# Redesigning a nanobody against a DUF38 domain-containing protein

The target is a DUF38 domain-containing protein from *Caenorhabditis*.

Target sequence: MQLESTKDWDLYLDRCPDLGVGFARKFMDIDVNIRSSLNFGSVSNETIDDFIERMGDLKIFDRTDALVRFETNNPEKHMIMKKFERRQYSREHRFVMVVVSADIEASQYDNYLFG

Starting nanobody, numbered sequentially along the chain: QVQLVESGGGSVQAGGSLRLSCAASGRTFDIDDMAWFRQAPGKERENVAVIIWEDGITYYAESVKGRFTISRDNAKNTVYLQMNSLKPEDTAVYYCAARTSDDFKFLKPEYYNYWGQGTQVTVSS

Structure prediction before any mutation:
Amino acid sequence: MQLESTKDWDLYLDRCPDLGVGFARKFMDIDVNIRSSLNFGSVSNETIDDFIERMGDLKIFDRTDALVRFETNNPEKHMIMKKFERRQYSREHRFVMVVVSADIEASQYDNYLFG
Amino acid sequence: QVQLVESGGGSVQAGGSLRLSCAASGRTFDIDDMAWFRQAPGKERENVAVIIWEDGITYYAESVKGRFTISRDNAKNTVYLQMNSLKPEDTAVYYCAARTSDDFKFLKPEYYNYWGQGTQVTVSS
Repeated sequence: MQLESTKDWDLYLDRCPDLGVGFARKFMDIDVNIRSSLNFGSVSNETIDDFIERMGDLKIFDRTDALVRFETNNPEKHMIMKKFERRQYSREHRFVMVVVSADIEASQYDNYLFG
Repeated sequence: QVQLVESGGGSVQAGGSLRLSCAASGRTFDIDDMAWFRQAPGKERENVAVIIWEDGITYYAESVKGRFTISRDNAKNTVYLQMNSLKPEDTAVYYCAARTSDDFKFLKPEYYNYWGQGTQVTVSS
């Protein structure tokens, strides 16, 4: 029997203090598979711009107030991260980050983020 | 433990409007979000709209944005789908669905715990 090394990650965290930067870099470092994802909460009104600033030099392919698409170390893969509006009773904003093919169109983002 | 009953389907000419209702009963306090799906003959069931029960935050499939509106009446445990500017391609069986998870994985039918029996919408040219 051979134990398979997997690069398929699907992580749900109640909170991520560094706004997902550590996991984004880890996903890039081990070249995780497409659809690997991280869902995490923030207790303050941190933004996509805050994430971008913390990542440092980052090549960005698409950007809105609530979404960023950026490079990974693999030119065939990009990563997208979306901020969801604060849930009314939790005071918590949620972020979803997912690895996607570099070839996807913007119309496919929701399929990766919510699928 | 949750029952969903749709109503409001029917036939309408293109450009017309319909309003679907989905009444939820039973242990509804466990529901995190409710959604409308539709299935046309020979096609897979697809997400149309989602409402997160507690917050009222909504999501819409691109094909219906600006034409359809999902809403809720908490007092009646009922979710509505107002469908305006209907097109022949909106012809389908419409299903109400509910799920009890808050992981934002709401696009695929397999993520939903409870389903109604469906209501037919037919839009003729």

All structures and binding outcomes here come from computed models of the complex, not from measurements.

## Design 1: I to L at position 52, Y to K at position 111

The binder's I52, in CDR2, has no steady target contact, while Y111, in CDR3, rests against target G115 and hydrogen-bonds to its backbone. Replacing both gives a predicted gain, and this design becomes the parent for further replacements.

The binder shifts: L52 meets target R86, and K111 makes no lasting contact. Binder D32, D33 and D55 gain polar contacts with target Q88, R86 and R87, respectively. These may explain the gain, though neither replacement can be credited alone.

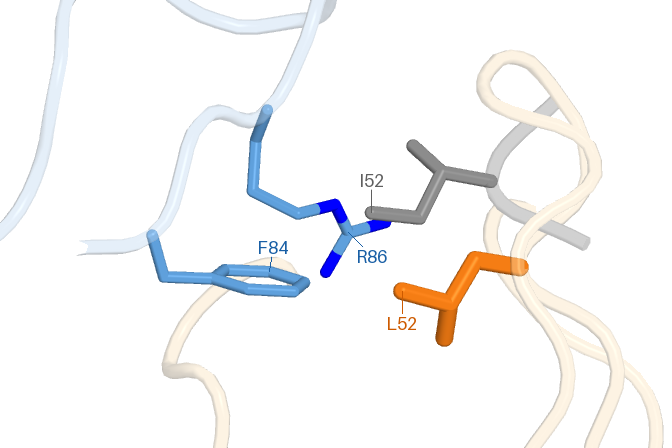
I to L at position 52, with the old side chain gray, the new one orange, and target F84 and R86 blue. Throughout, dashed lines are the polar contacts of just the one model drawn; the description keeps to bonds found in a majority of the models.

## Design 2: F to Y at position 106

In CDR3, F106 lies against target F114, and their backbones share a hydrogen bond. Tyrosine is strongly disfavored by the calculation, so the parent stays. No reliable binding pose emerges; perhaps the added hydroxyl is poorly tolerated at a close, nonpolar contact.

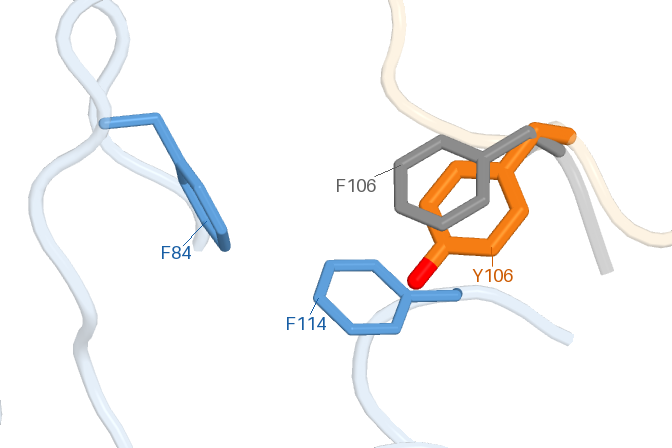
F to Y at position 106, with target F84 and F114.

## Design 3: I to L at position 57, Y to I at position 59

In CDR2, I57 only grazes target E85, whereas Y59 contacts target D110 and F114. The result is a large predicted loss, with the binder's placement uncertain. Losing the broad tyrosine ring is a plausible cause, but position 57 may contribute.

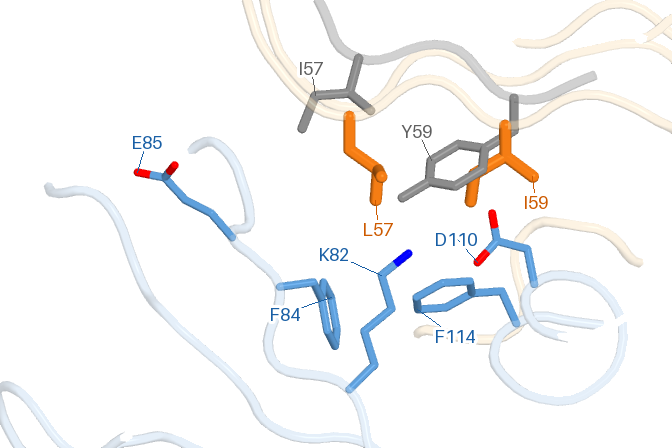
I to L at position 57 and Y to I at position 59, with target E85, D110 and F114.

## Design 4: D to W at position 33, L to T at position 107

D33, in CDR1, forms a salt bridge with target R86. L107, in CDR3, holds target F114 through packing and a backbone hydrogen bond. This design is predicted to bind more weakly than the parent.

W33 finds no steady partner, and T107 touches target G115 instead of F114. Binder D32 leaves target Q88 to pair with R86, which apparently does not make up for the lost contacts.

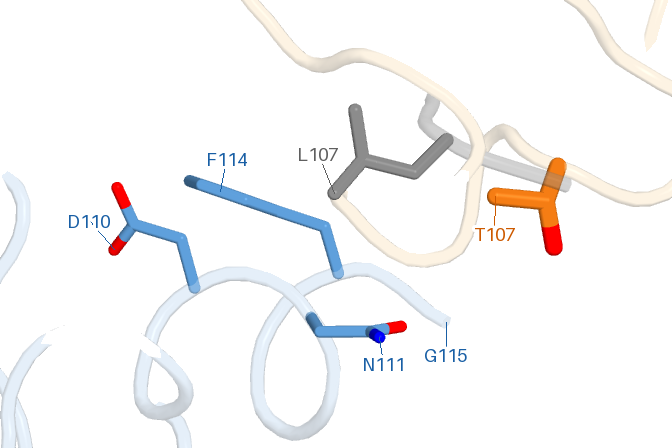
L to T at position 107, with target N111, F114 and G115.

## Design 5: D to E at position 32, F to T at position 106

D32, in CDR1, hydrogen-bonds to target Q88, and binder F106 sits against target F114. The calculation disfavors the pair and yields no dependable pose. Threonine probably cannot cover the surface that phenylalanine does, and the longer glutamate may also misplace a hydrogen bond.

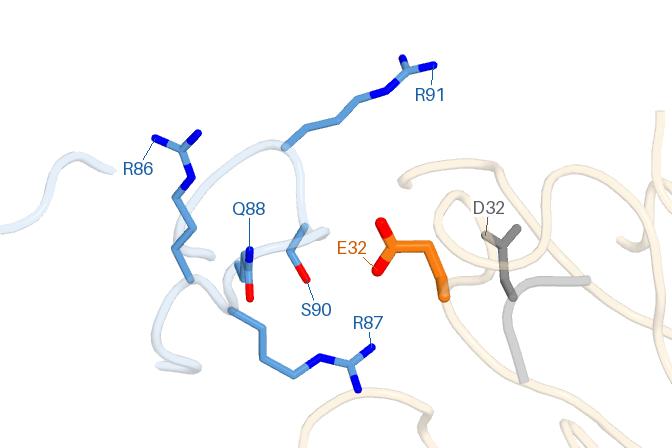
D to E at position 32, with target R86, Q88 and R91.

## Design 6: Y to I at position 59, L to I at position 107

Binder Y59 and L107 both touch target F114, and Y59 also reaches target D110. Together the replacements are predicted to destabilize the complex greatly. The new contacts are uncertain, but isoleucine branches close to the backbone and may fit poorly around F114 despite being hydrophobic.

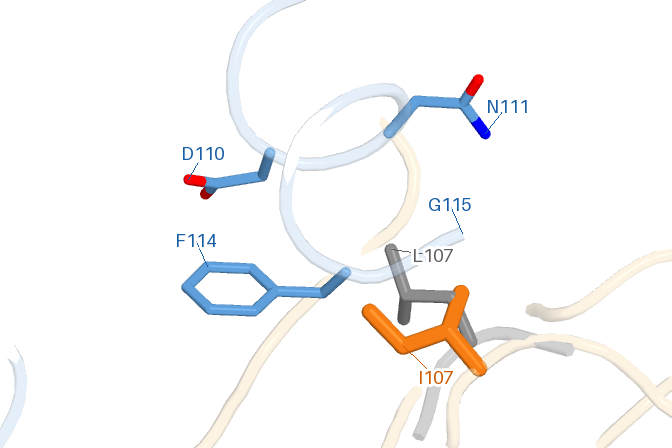
L to I at position 107, laid onto the parent's pose, with target D110, N111 and F114.

## Design 7: F to Y at position 106, L to Q at position 107

Binder F106 and L107 each contact target F114 and hydrogen-bond to its backbone. A large predicted loss follows, without a trustworthy pose. Y106 alone already gives such a loss, so any cost of the polar glutamine cannot be separated out.

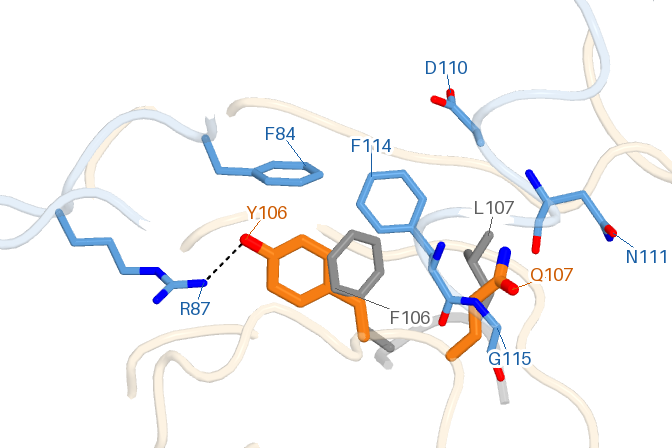
F to Y at position 106 and L to Q at position 107, with target F84, N111 and F114.

## Design 8: D to G at position 103

D103, in CDR3, leans on target Y12. With glycine, the binder is predicted to bind more weakly, and its position is unresolved. Removing the side chain likely sacrifices that contact and may make the loop more flexible.

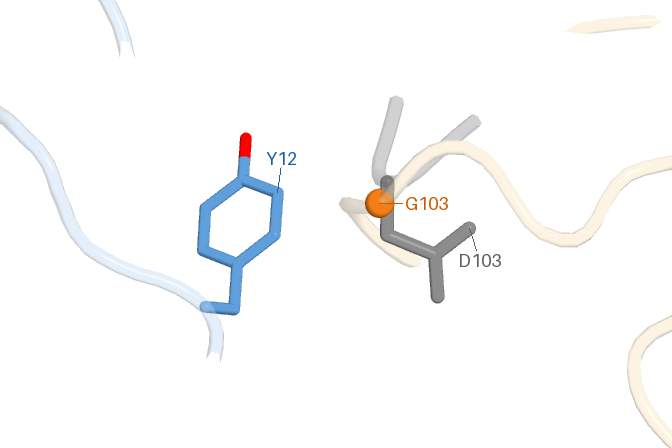
D to G at position 103, with target Y12.

## Design 9: F to L at position 104, K to N at position 105

In CDR3, F104 touches the target's strand residues N39 and V96, while K105 lies against target F114. The calculation strongly disfavors this design, leaving design 1 as the parent. The shorter side chains may fail to reach their partners, though there is no reliable pose to confirm this.

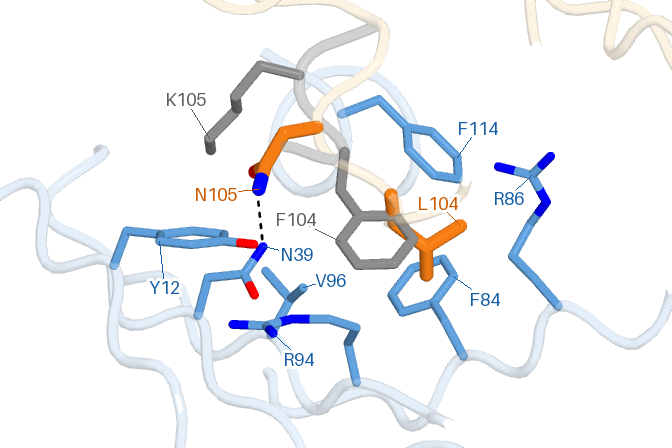
F to L at position 104 and K to N at position 105, with target N39, V96 and F114.

## Design 10: L to S at position 52, L to Y at position 107

Binder L52 contacts target R86, and binder L107 contacts target F114. Predicted binding is much weaker, and the model settles on no clear arrangement. Serine may leave a gap, tyrosine may crowd its neighbors, or both.

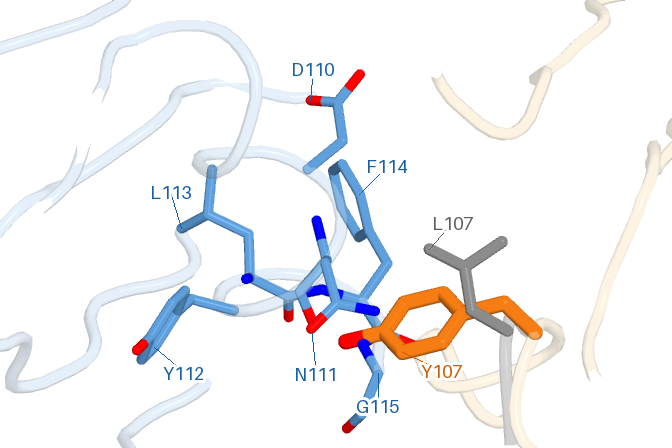
L to Y at position 107, laid onto the parent's pose, with target N111, F114 and G115.

## Design 11: F to P at position 104

The parent's F104 rests on target N39 and V96. Proline brings a large predicted gain, and this design becomes the parent.

P104 keeps both contacts and adds target F84 and F114. Nearby, binder K105 gains a hydrogen bond to target S37, F106 reaches target F84, and K108 forms a salt bridge with target D10. Binder E62 loses contact with target S107. Proline's compact ring restricts the backbone and may let the whole loop seat more closely.

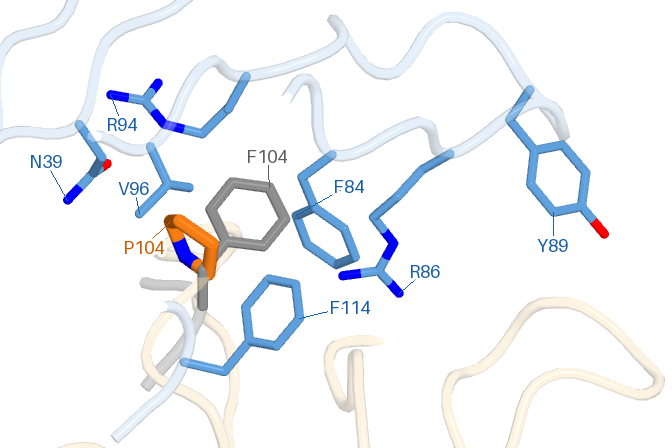
F to P at position 104, with target N39, F84, V96 and F114.

## Design 12: K to R at position 105

Binder K105 now hydrogen-bonds to target S37 and the backbone of L113 while lying against F114. Arginine is predicted to destabilize the complex severely, and no convincing pose remains. Because the charge is preserved, shape is the likely problem: the broad guanidinium group may not fit where lysine's small amine does.

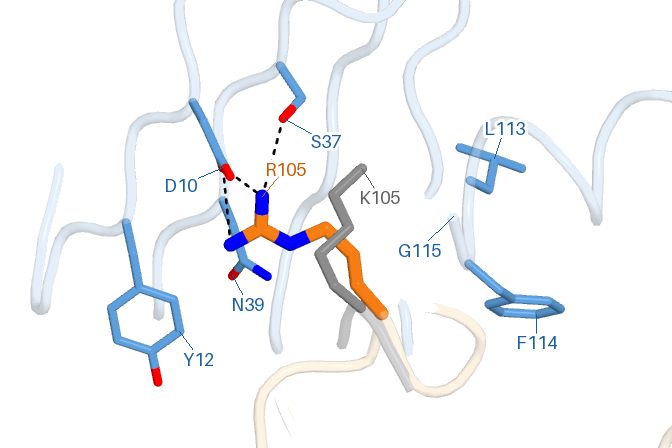
K to R at position 105, with target S37, L113 and F114.

## Design 13: W to I at position 53, E to D at position 54

In CDR2, W53 touches target R86, Q88 and Y89. Its neighbor E54 touches target Q88 and forms a salt bridge with R86. The pair is favored by the calculation and carried forward in the new parent.

I53 has no steady target contact, while D54 makes a backbone hydrogen bond with target R87. Smaller side chains may suit this target loop, but the contacts do not clearly explain the gain or show which replacement matters.

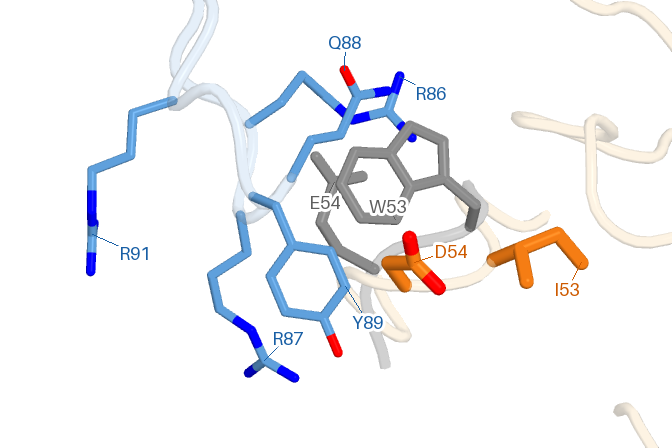
W to I at position 53 and E to D at position 54, with target R86, R87, Q88 and Y89.

## Design 14: L to W at position 52, K to N at position 105

Binder L52 now sits against target F84 and R86, and binder K105 bridges target S37 and L113. The replacements produce a large predicted loss and leave the pose in doubt. Tryptophan may be too bulky, and asparagine too short to preserve lysine's hydrogen bonds.

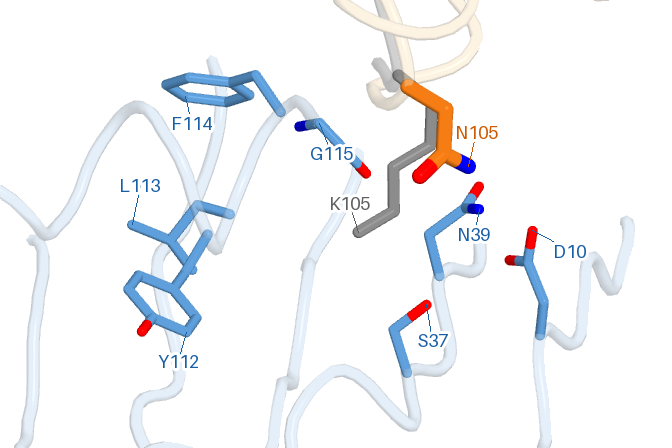
K to N at position 105, laid onto the parent's pose, with target S37, L113 and F114.

## Design 15: K to R at position 105, L to A at position 107

Binder K105 engages target S37, L113 and F114, while L107 covers target N111, F114 and G115. This design is predicted to bind far more weakly and cannot be placed reliably. Alanine offers less packing surface, but R105 alone could account for the result.

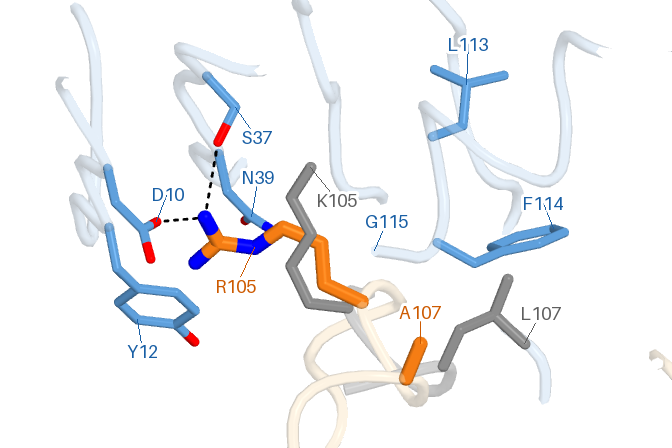
K to R at position 105 and L to A at position 107, with target S37, F114 and G115.

## Design 16: K to R at position 105, K to Y at position 111

Binder K105 links target S37 and L113. Binder K111, which reverts here to the starting tyrosine, has no steady partner. The combination is strongly disfavored by the calculation, and its contacts are uncertain. Restoring tyrosine evidently does not offset R105.

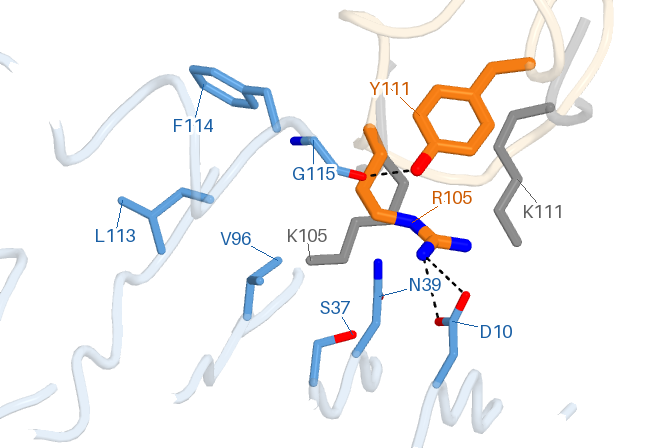
K to R at position 105 and K to Y at position 111, with target S37, L113 and G115.

## The resulting nanobody

Design 13 is the best overall, with a large predicted gain over the start and an interface modelled with moderate confidence. It carries L52, I53, D54, P104 and K111.

Final sequence: QVQLVESGGGSVQAGGSLRLSCAASGRTFDIDDMAWFRQAPGKERENVAVILIDDGITYYAESVKGRFTISRDNAKNTVYLQMNSLKPEDTAVYYCAARTSDDPKFLKPEKYNYWGQGTQVTVSS

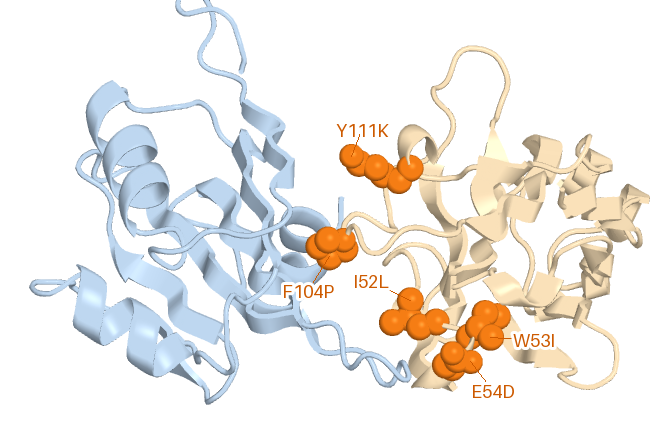
The whole final complex, with the target pale blue, the binder pale orange, and side chains that differ from the start as orange spheres.

## What this target wants from a binder

The predictions favor a CDR3 fitted closely around target F114 and F84. The clearest evidence supports compact proline at binder position 104, lysine at 105 and phenylalanine at 106, with aspartate preferred to glycine at 103. In the model, binder L107 adds nonpolar packing and a backbone hydrogen bond, and K108 pairs with target D10.

At the target's basic R86–R87 loop, the favored binder offers acidic D33 and D55, nonpolar L52, and the I53–D54 pair. It also keeps aromatic Y59 against target D110.

The predictions argue against arginine at 105 and tyrosine at 106, however conservative they look. Every design replacing binder Y59 or L107 is also disfavored, although those replacements always come with another.